An antibody at this site had to cover helices crowded with both acidic and basic side chains, with tryptophans and leucines scattered among them. Burying such a surface strips water from charged groups, a cost that must be repaid through hydrogen bonds, salt bridges or close packing. The target was a luciferase domain-containing protein from Halobacteria, and the binder an antibody Fv, numbered sequentially along each chain. All structures and binding outcomes here were predictions, with no experiments behind them.

Target sequence: MVTTNSTSATDRGWIVETVSEWPGVETGPHRFGATEFTIDGREIGHIHGGRTLDINFPKQMKERLIADERTGEHRFAGGGWTTYRIESLEDVDHALRLCRLSYLYALLTRRRRPTGSTILAELDLDAELDRLDLDPDLRAMFERMRR

Starting design: VH: QVQLVQSGAEVKKPGSSVKVSCKASGGFSSNYTIGWVRQAPGQGLEWVGSVVPFFDVTNYARKFQGRVTITADKSSNIAYMELTSLRFEDTAVYYCARALIPFGPPLKSSSRDDDYVWGQGTTVTVSS VL: QSALTQPPSASGSPGQSVTISCTGTYNNIGGYALVSWYQQHAGKVPKLMIFENRYRPSGVPDRFSGSKSGNTASLTVSGLQAEDEADYYCSSQVNNLGPWVFGGGTKLTVL

Here is the predicted structure of the unmutated complex.
């Protein structure tokens, strides 16, 4: 892997700017100086200092992701919270994948609400799920929610 | 309809430099990277490097590190690839191509033909 | 040496099916990688046939299909026609900035 240091875009700035542009996402302050991402009242996650991303998943999804080593345990929060540390540009890309997974779940929980239904109507969900390379159990969870 | 139009063919001497341009008719956005790929005569495709113009972030193949500079001018919608210290083996057709970044904005259900577009190619010949 | 391994050649008779393989690693094929397939006739620009593992651009016939299983991506050309004779390259992208990884190419001959 070859990278350059010619960019002003840091791993911190890239994640915040990218996720904040996703339809329906709002950003705001989170405790300890973090930036929080929400959609229609559900928190997707928050990022501390650009290095530590805390991402919210349904508990079953969290357990699969941790077992597959795609993210880690949250030190303090329970429920569906996980923690991912960002140290490289490759970590930024993976962090965006985790955020997208949480975002798609949040959209589907809101599929009957105006925000969720409007966004989902214009989104190619099959392509989105294919890009995430979900194991069969996780893919089935999303398919059940589409009903 | 997005098109990538590249500058014309170049003949260069060994040790010199070449700068190839690539104009995007639809402009640049945060959603797309511009990659540069070359093909030497009778050979396969080889990645040279990429830029995300919106963030002005680049990555180069190890083989070209130190000799290549990729830039983008958002005001003119032109990306550039400059290759220095040219050698005979740098003779190739150089393509620019745009590709959707993997996890930028969510994918829309509309046509995706504009997500992956190649330029017509620029022949660079290095000869004495 | 290409990071993605393709057979150097493949052949079939008109009407038959041919499958071209593209083998890599978990990191560049098996995991999150987005695999594309390009067709290149002599002297022409590469044409995108498959993007993001299995999707076809407008105008590409449905007899071209892509898939991946484990660390191998496959392009299948069914109902083989004379105009399918070309070089075929697989490629993959995992990260926003690349690298863009290419196979060495497969020359498909229609007998």
């Amino acid at each position: 892997m070859v990278t350059t240091n010619s960019t002003s875009a840091t791993d911190r700035g890239w994640i915040v700017e990218t996720v904040s542009e996703w339809p329906g996402v709002e950003t705001g302050p989170h405790r300890f100086g973090a930036t929080e991402f929400t959609i229609d009242g559900r928190e997707i996650g928050h990022i501390h200092g650009g290095r530590t991303l805390d991402i919210n998943f349904p508990k079953q999804m969290k357990e699969r992701l941790i077992a597959d080593e795609r993210t880690g345990e949250h030190r303090f929060a329970g429920g569906g919270w996980t923690t991912y540390r960002i140290e490289s540009l490759e970590d930024v890309d993976h962090a965006l994948r985790l955020c997208r997974l949480s975002y798609l779940y949040a959209l589907l929980t809101r599929r009957r609400r105006p925000t969720g239904s409007t966004i989902l109507a214009e989104l190619d969900l099959d392509a989105e799920l294919d890009r995430l390379d979900l194991d069969p159990d996780l893919r089935a969870m999303f398919e059940r929610m589409r009903r | 309809q997005v098109q990538l139009v590249q500058s014309g063919a170049e003949v260069k001497k060994p040790g010199s430099s070449v700068k190839v341009s690539c104009k995007a008719s639809g402009g640049f956005s945060s959603n797309y990277t511009i990659g540069w790929v070359r093909q030497a005569p009778g050979q396969g495709l080889e990645w040279v490097g990429s830029v995300v113009p919106f963030f002005d972030v680049t990555n180069y193949a190890r083989k070209f590190q130190g000799r290549v500079t990729i830039t983008a001018d958002k005001s003119s919608n032109i990306a550039y690839m400059e290759l220095t210290s040219l050698r005979f083996e740098d003779t190739a057709v150089y393509y620019c191509a745009r590709a959707l970044i993997p996890f930028g904005p969510p994918l829309k259900s509309s046509s995706r033909d504009d997500d992956y577009v190649w330029g017509q190619g620029t022949t660079v010949t290095v000869s004495s | 040496q290409s990071a993605l391994t393709q057979p150097p050649s493949a052949s079939g008779s008109p009407g038959q099916s041919v499958t071209i393989s593209c083998t890599g690693t978990y990191n560049n094929i098996g995991g999150y990688a987005l695999v594309s397939w390009y067709q290149q006739h002599a002297g022409k620009v590469p044409k995108l046939m498959i993007f993001e593992n299995r999707y076809r651009p407008s105008g590409v016939p449905d007899r071209f299909s892509g898939s991946k299983s484990g660390n191998t991506a496959s392009l299948t050309v069914s109902g083989l026609q004379a105009e399918d004779e070309a070089d075929y390259y697989c490629s993959s992208q995992v990260n926003n900035l690349g690298p863009w990884v290419f196979g060495g190419g497969t020359k498909l001959t229609v007998l």

The first mutant changed heavy-chain lysine 108 to asparagine, light-chain leucine 34 to lysine and light-chain glycine 98 to tryptophan. Lys108 had grazed target Glu122, Leu34 had packed against target Arg131, and Gly98 had no lasting contact. The short version: likely worse binding than the starting design. No reliable pose emerged, though a lysine beside Arg131 could have brought repulsion.

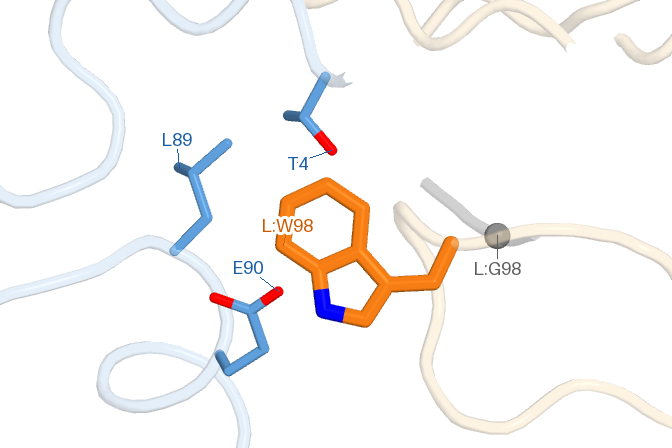
Light-chain glycine 98 to tryptophan near target Thr4, Leu89 and Glu90, with the old side chain gray, the new one orange and the target blue. These views use one predicted model apiece and draw its polar contacts as dashes; a bond that most other predictions lack is treated as absent in the text.

The next mutant, also built from the starting design, changed heavy-chain phenylalanine 55 to asparagine, asparagine 59 to methionine and phenylalanine 103 to glutamine. On the target, Phe55 had covered Trp14 and Glu17, Asn59 had hydrogen-bonded to the Val2 backbone, and Phe103 had nestled among Leu96, Arg97, Arg100, Arg131 and Leu132. It was predicted to be much the weaker binder. Its placement was uncertain; losing both rings plausibly removed substantial nonpolar packing.

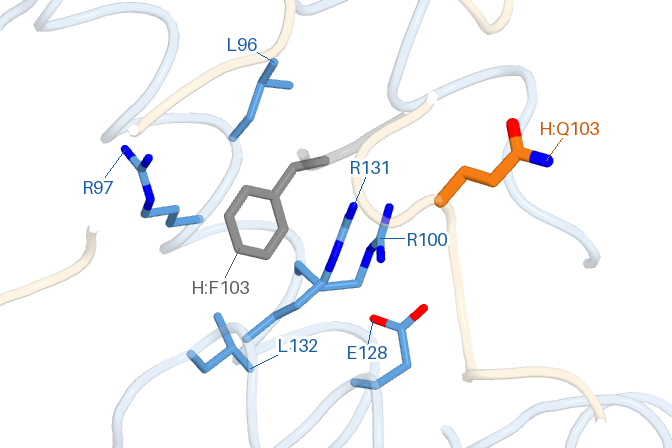
Heavy-chain phenylalanine 103 to glutamine, overlaid on the earlier pose, with target Leu96, Arg97, Arg100 and Leu132.

Heavy-chain glycine 104 to leucine altered a CDR-H3 residue whose backbone had hydrogen-bonded to target Trp22 and Arg100. Versus the best design so far, it bound far worse in the prediction. No dependable pose was found. Probably a side chain crowded this close approach or disfavored a backbone shape that glycine allows.

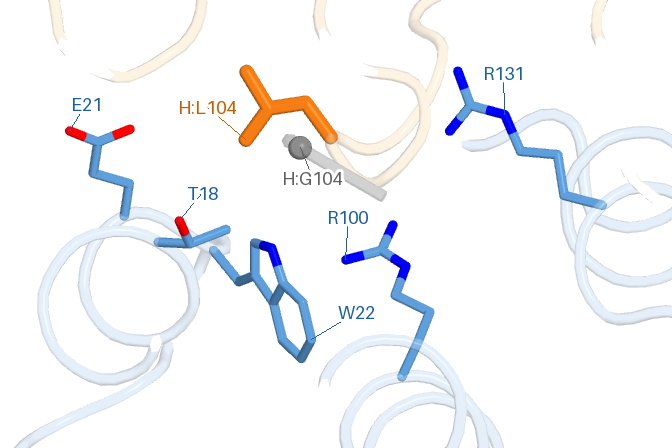
Heavy-chain glycine 104 to leucine, with target Trp22 and Arg100.

Heavy-chain valine 52 to isoleucine, leucine 107 to phenylalanine and tyrosine 116 to histidine came together. Val52 had touched target Trp14. Leu107 had lain against target Ala127, Glu128 and Arg131 and paired backbones with Asp124, while Tyr116 had no persistent contact. Basically, the set pushed predicted binding sharply downward. Without a credible pose, the cause stayed open.

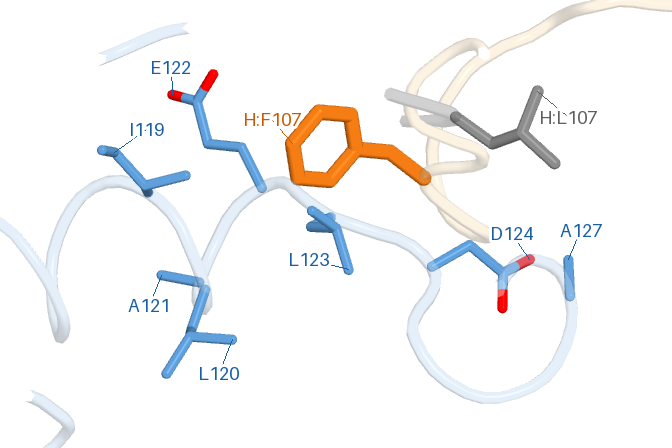
Heavy-chain leucine 107 to phenylalanine, overlaid on the earlier pose, with target Leu123, Asp124 and Ala127.

Another mutant combined heavy-chain proline 102 to alanine and glycine 104 to serine with light-chain tyrosine 26 to phenylalanine. Pro102 and Tyr26 had only brushed target Arg131 and Arg70, respectively, while Gly104 held its backbone bonds. Against the best design so far, this was predicted to be a far poorer binder. It lacked a settled pose. Even serine may have been too much at 104, though it was not tested alone.

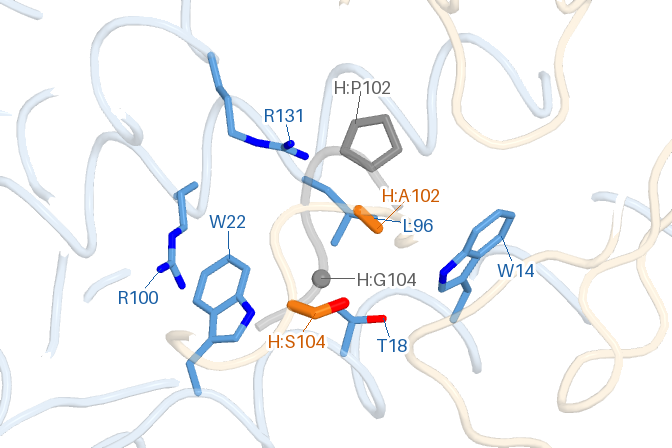
Heavy-chain glycine 104 to serine and proline 102 to alanine, with target Trp22, Arg100 and Arg131.

Light-chain glycine 30 to serine changed a CDR-L1 residue that had just reached target Asp133. In short, binding was likely far worse, with no trustworthy pose. So faint a contact did not explain this; the loop may have needed glycine's conformational freedom.

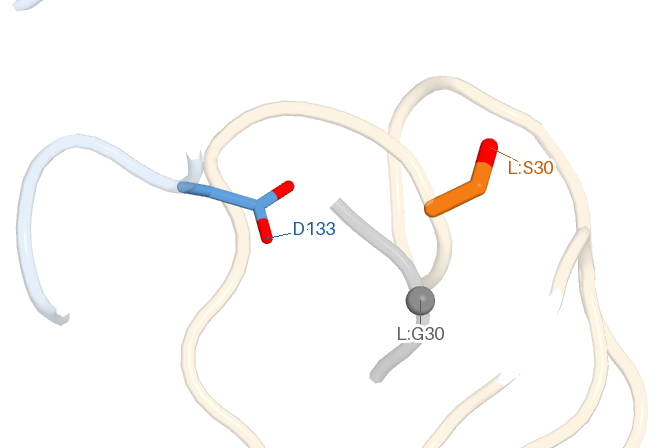
Light-chain glycine 30 to serine, with target Asp133.

Heavy-chain leucine 107 to arginine and serine 109 to alanine were joined by light-chain tyrosine 32 to arginine. Leu107 and Ser109 had paired backbones with target Asp124 and Glu122, respectively. Tyr32 had hydrogen-bonded to target Arg70 and packed against His94, Arg97, Leu132 and Asp133. This mutant was predicted to be the stronger binder and became the best design so far. Light-chain Arg32 formed a salt bridge with target Asp93, despite lying near the like-charged Arg97. Heavy-chain Arg107 and Ala109 made only glancing contacts, and Lys108 took over the backbone pairing with Glu122. Added positive charge may have suited these acidic patches, but no single mutation could be credited.

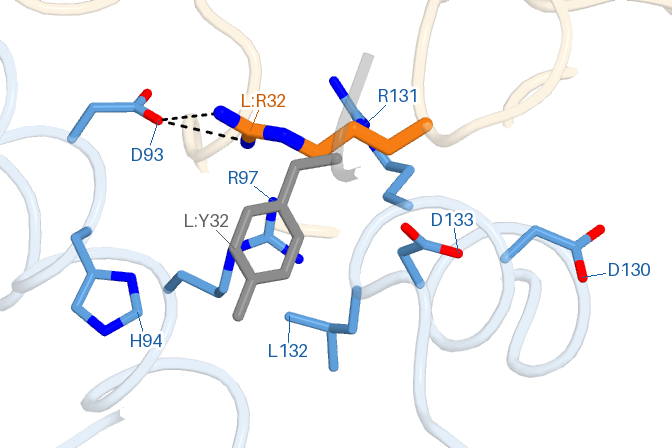
Light-chain tyrosine 32 to arginine, with target Asp93, Arg97 and Asp133.

On that new base came heavy-chain asparagine 59 to glutamate, heavy-chain proline 106 to glutamate and light-chain arginine 54 to tyrosine. Asn59 had touched target Val2, Pro106 had packed among target Trp22, Pro23, Arg100, Leu123 and Glu128, and Arg54 had a salt bridge to target Asp130. Versus the best design so far, modelled binding was much worse. The pose was unresolved, but a carboxylate seemed ill suited to proline's largely nonpolar niche.

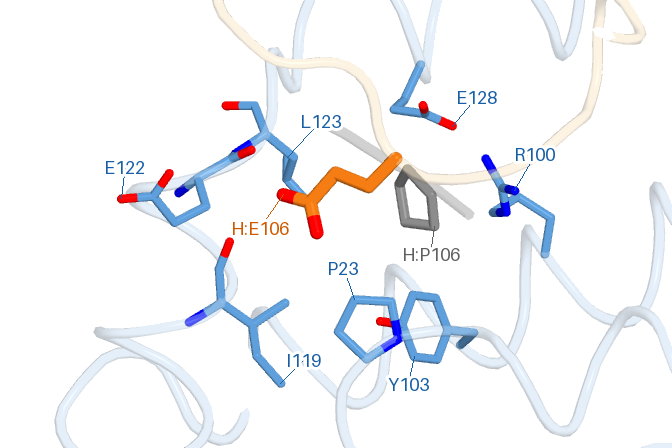
Heavy-chain proline 106 to glutamate, overlaid on the earlier pose, with target Pro23, Leu123 and Glu128.

Heavy-chain proline 105 to tryptophan replaced a residue that had rested on target Glu21. This drove predicted binding steeply downward, leaving no convincing pose. The bulky indole may not have fitted, or the loop may have relied on proline's rigidity.

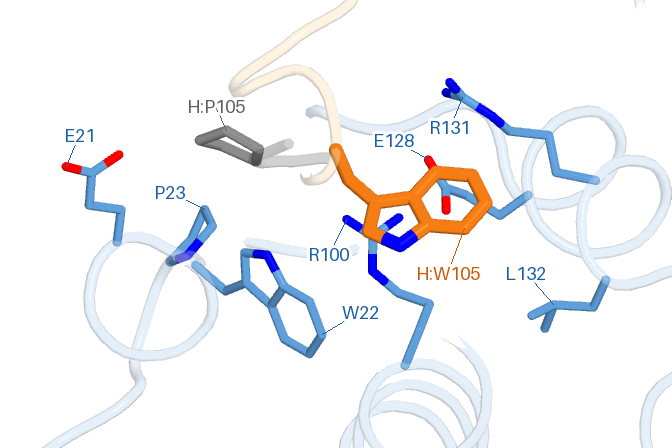
Heavy-chain proline 105 to tryptophan, overlaid on the earlier pose, with target Glu21 and Trp22.

Next were heavy-chain proline 102 to tyrosine, heavy-chain lysine 108 to arginine and light-chain leucine 34 to phenylalanine. Pro102's backbone and Leu34's side chain had both met target Arg131, and Lys108 had paired backbones with target Glu122. Against the best design so far, these were predicted to leave a poorer binder. Arg108 gained a salt bridge to Glu122 but lost the backbone pairing, Tyr102 merely skimmed Arg131, and Phe34 kept its packing. The lost backbone bonds may have outweighed the new bridge.

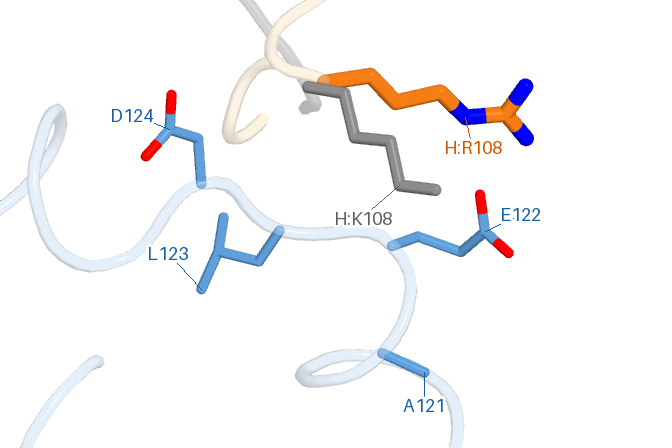
Heavy-chain lysine 108 to arginine, with target Glu122 and Leu123.

Heavy-chain serine 30 to asparagine and asparagine 59 to isoleucine accompanied light-chain asparagine 96 to lysine. Ser30 had lightly touched target Glu17 and Glu21, Asn59 had met target Val2, and Asn96 had packed against target Trp14. The short version: likely much worse binding. Asn30 hydrogen-bonded to Glu21 and Ile59 packed against Val2 and Thr4, but Lys96 found no stable partner. Losing that Trp14 contact may have mattered, though the contacts hardly explained so large a drop.

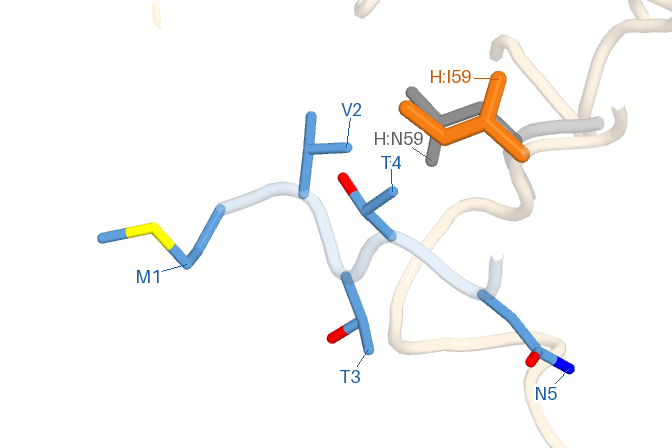
Heavy-chain asparagine 59 to isoleucine, with target Val2 and Thr4.

A further mutant of the best design so far changed heavy-chain proline 105 to tyrosine, proline 106 to aspartate and arginine 107 to tyrosine. On the target, the prolines had covered Glu21 through Pro23, with Arg107 skirting Glu122 through Asp124. It was by far the weaker binder in the computation and had no well-defined pose. Removing consecutive prolines probably loosened the loop.

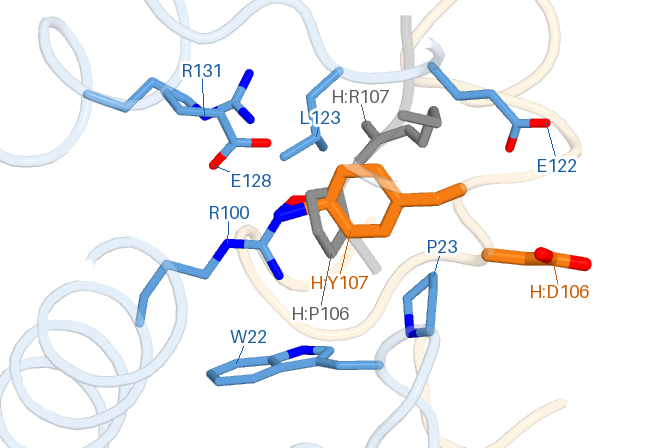
Heavy-chain arginine 107 to tyrosine and proline 106 to aspartate, overlaid near target Trp22, Pro23 and Leu123.

Light-chain arginine 54 to leucine replaced the salt-bridge partner of target Asp130. Versus the best design so far, it was predicted to bind about equally well and was not kept. Leu54 made no sustained contact, suggesting that the bridge had been worth little, as is common for ion pairs exposed to water.

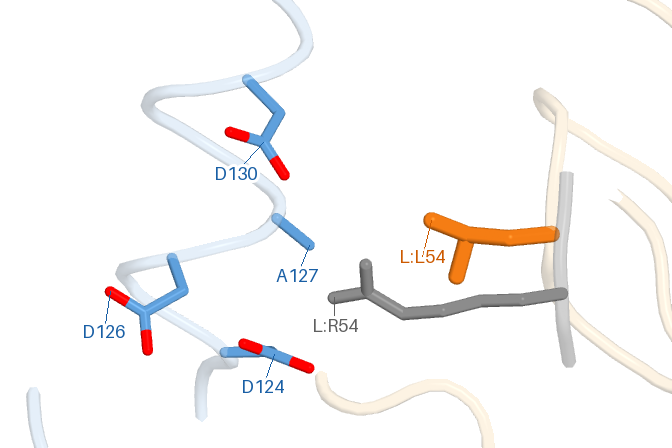
Light-chain arginine 54 to leucine, with target Asp124 and Asp130.

Heavy-chain asparagine 31 to serine shortened a CDR-H1 side chain that had hydrogen-bonded to target Glu21. Basically, it pushed predicted binding upward, and it was carried forward. Ser31 kept the bond, heavy-chain Ser30 added another to Glu21, and light-chain Leu97 came against target Trp14. The smaller residue perhaps let both hydroxyls reach the carboxylate.

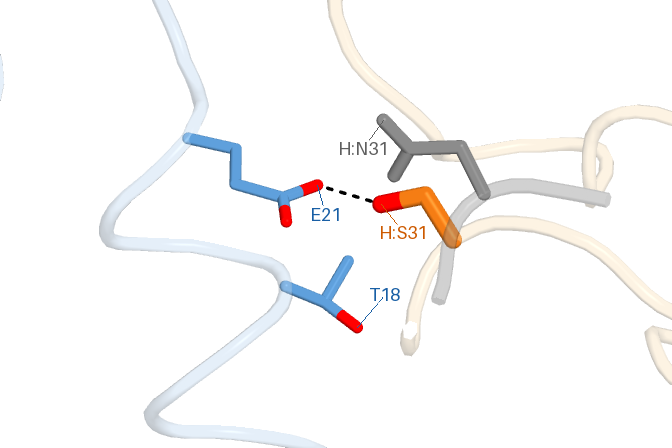
Heavy-chain asparagine 31 to serine, with target Thr18 and Glu21.

Heavy-chain threonine 33 to valine was combined with light-chain arginine 32 to tyrosine and proline 99 to alanine. Only Arg32 had steadily touched the target, at Arg131, Asp133 and the like-charged Arg97. Against the best design so far, this was predicted to be a better binder, and all three mutations were kept. The restored Tyr32 hydrogen-bonded to target Asp93 and packed against Arg97 and Arg131. Val33 stayed out of contact, and Ala99 grazed target Val2. Relief of charge repulsion may have helped, though the mutations were not separated.

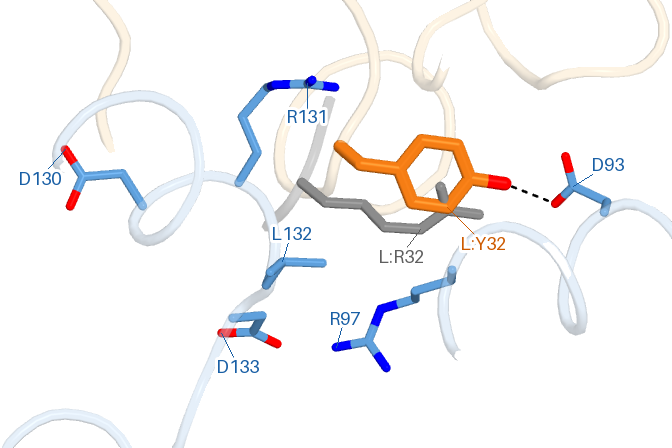
Light-chain arginine 32 to tyrosine, with target Asp93, Arg97 and Arg131.

Heavy-chain serine 30 to arginine, glycine 104 to isoleucine and proline 105 to methionine followed. Ser30 had hydrogen-bonded to target Glu17 and Glu21, Gly104 to target Trp22 and Arg100, and Pro105 had leaned on Glu21. In brief, binding was likely far worse. The complex could not be placed reliably, consistent with the earlier replacements at 104 and 105.

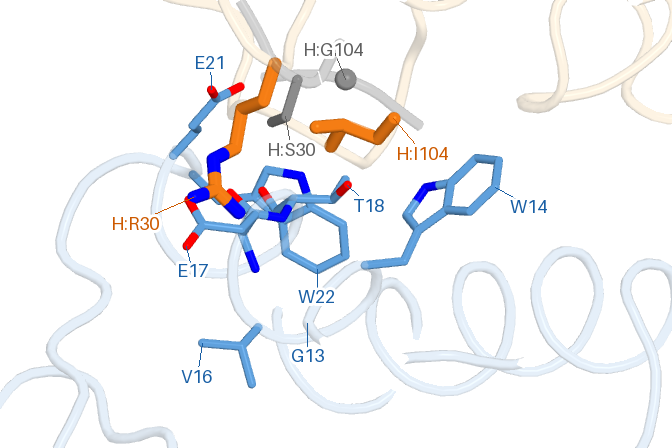
Heavy-chain serine 30 to arginine and glycine 104 to isoleucine, overlaid on the earlier pose, with target Glu17, Glu21 and Trp22.

Heavy-chain valine 57 to isoleucine, heavy-chain proline 102 to lysine and light-chain tyrosine 32 to valine were also built onto the best design so far. On the target, Val57 had touched Trp14, Pro102 had bonded to Arg131, and Tyr32 had spanned Asp93, Arg97 and Arg131. This mutant was predicted to be the weaker binder. Ile57 additionally reached Leu89 and Lys102 kept the backbone bond, but Val32 lost Asp93 and Arg97. The missing ring and hydroxyl were plausible causes, as was a less rigid CDR-H3.

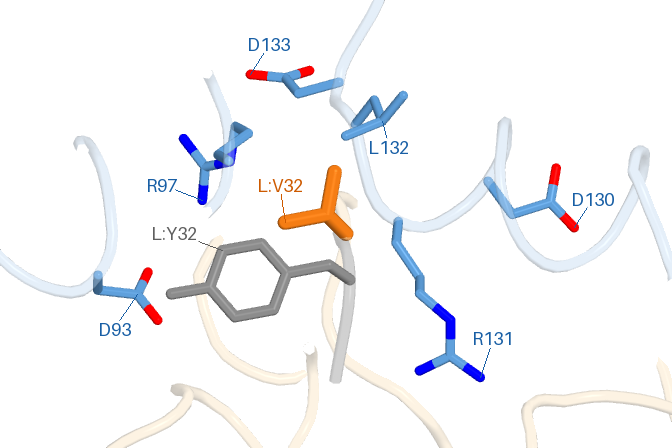
Light-chain tyrosine 32 to valine, with target Asp93, Arg97 and Arg131.

The overall best design carried heavy-chain Ser31, Val33, Arg107 and Ala109 and light-chain Ala99, with light-chain Tyr32 back as it began. It was predicted to bind far better than the start, with a confidently modelled interface.

Final design: VH: QVQLVQSGAEVKKPGSSVKVSCKASGGFSSSYVIGWVRQAPGQGLEWVGSVVPFFDVTNYARKFQGRVTITADKSSNIAYMELTSLRFEDTAVYYCARALIPFGPPRKASSRDDDYVWGQGTTVTVSS VL: QSALTQPPSASGSPGQSVTISCTGTYNNIGGYALVSWYQQHAGKVPKLMIFENRYRPSGVPDRFSGSKSGNTASLTVSGLQAEDEADYYCSSQVNNLGAWVFGGGTKLTVL

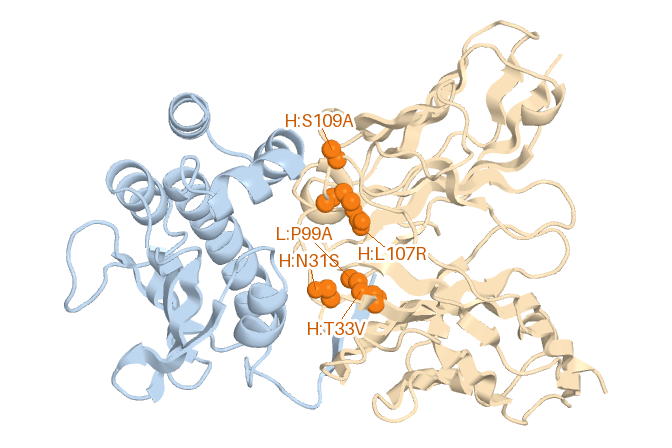
The final complex, target pale blue and binder pale orange, with side chains that differ from the start as orange spheres.

The predictions favored keeping heavy-chain Pro102 through Pro106 intact: an aromatic ring at 103 against target Leu96, Leu132 and the nearby arginines, glycine at 104 for close backbone bonding to target Trp22 and Arg100, and prolines to hold the shape. Heavy-chain 107 and 109 accepted new side chains while still pairing backbones with target Asp124 and Glu122. Small hydroxyls at heavy-chain 30 and 31 suited target Glu21, and nonpolar heavy-chain Phe55 and Val57 and light-chain Leu97 covered target Trp14. The favored design met target Asp93 with neutral hydrogen-bond donors, light-chain Tyr32 and Asn96. The clearest things to avoid were replacing heavy-chain Gly104 or light-chain Gly30 and putting bulk at heavy-chain 105. Acidic residues at heavy-chain 106 were disfavored too, though only tested in combination, and a salt bridge alone was no assurance of better predicted binding.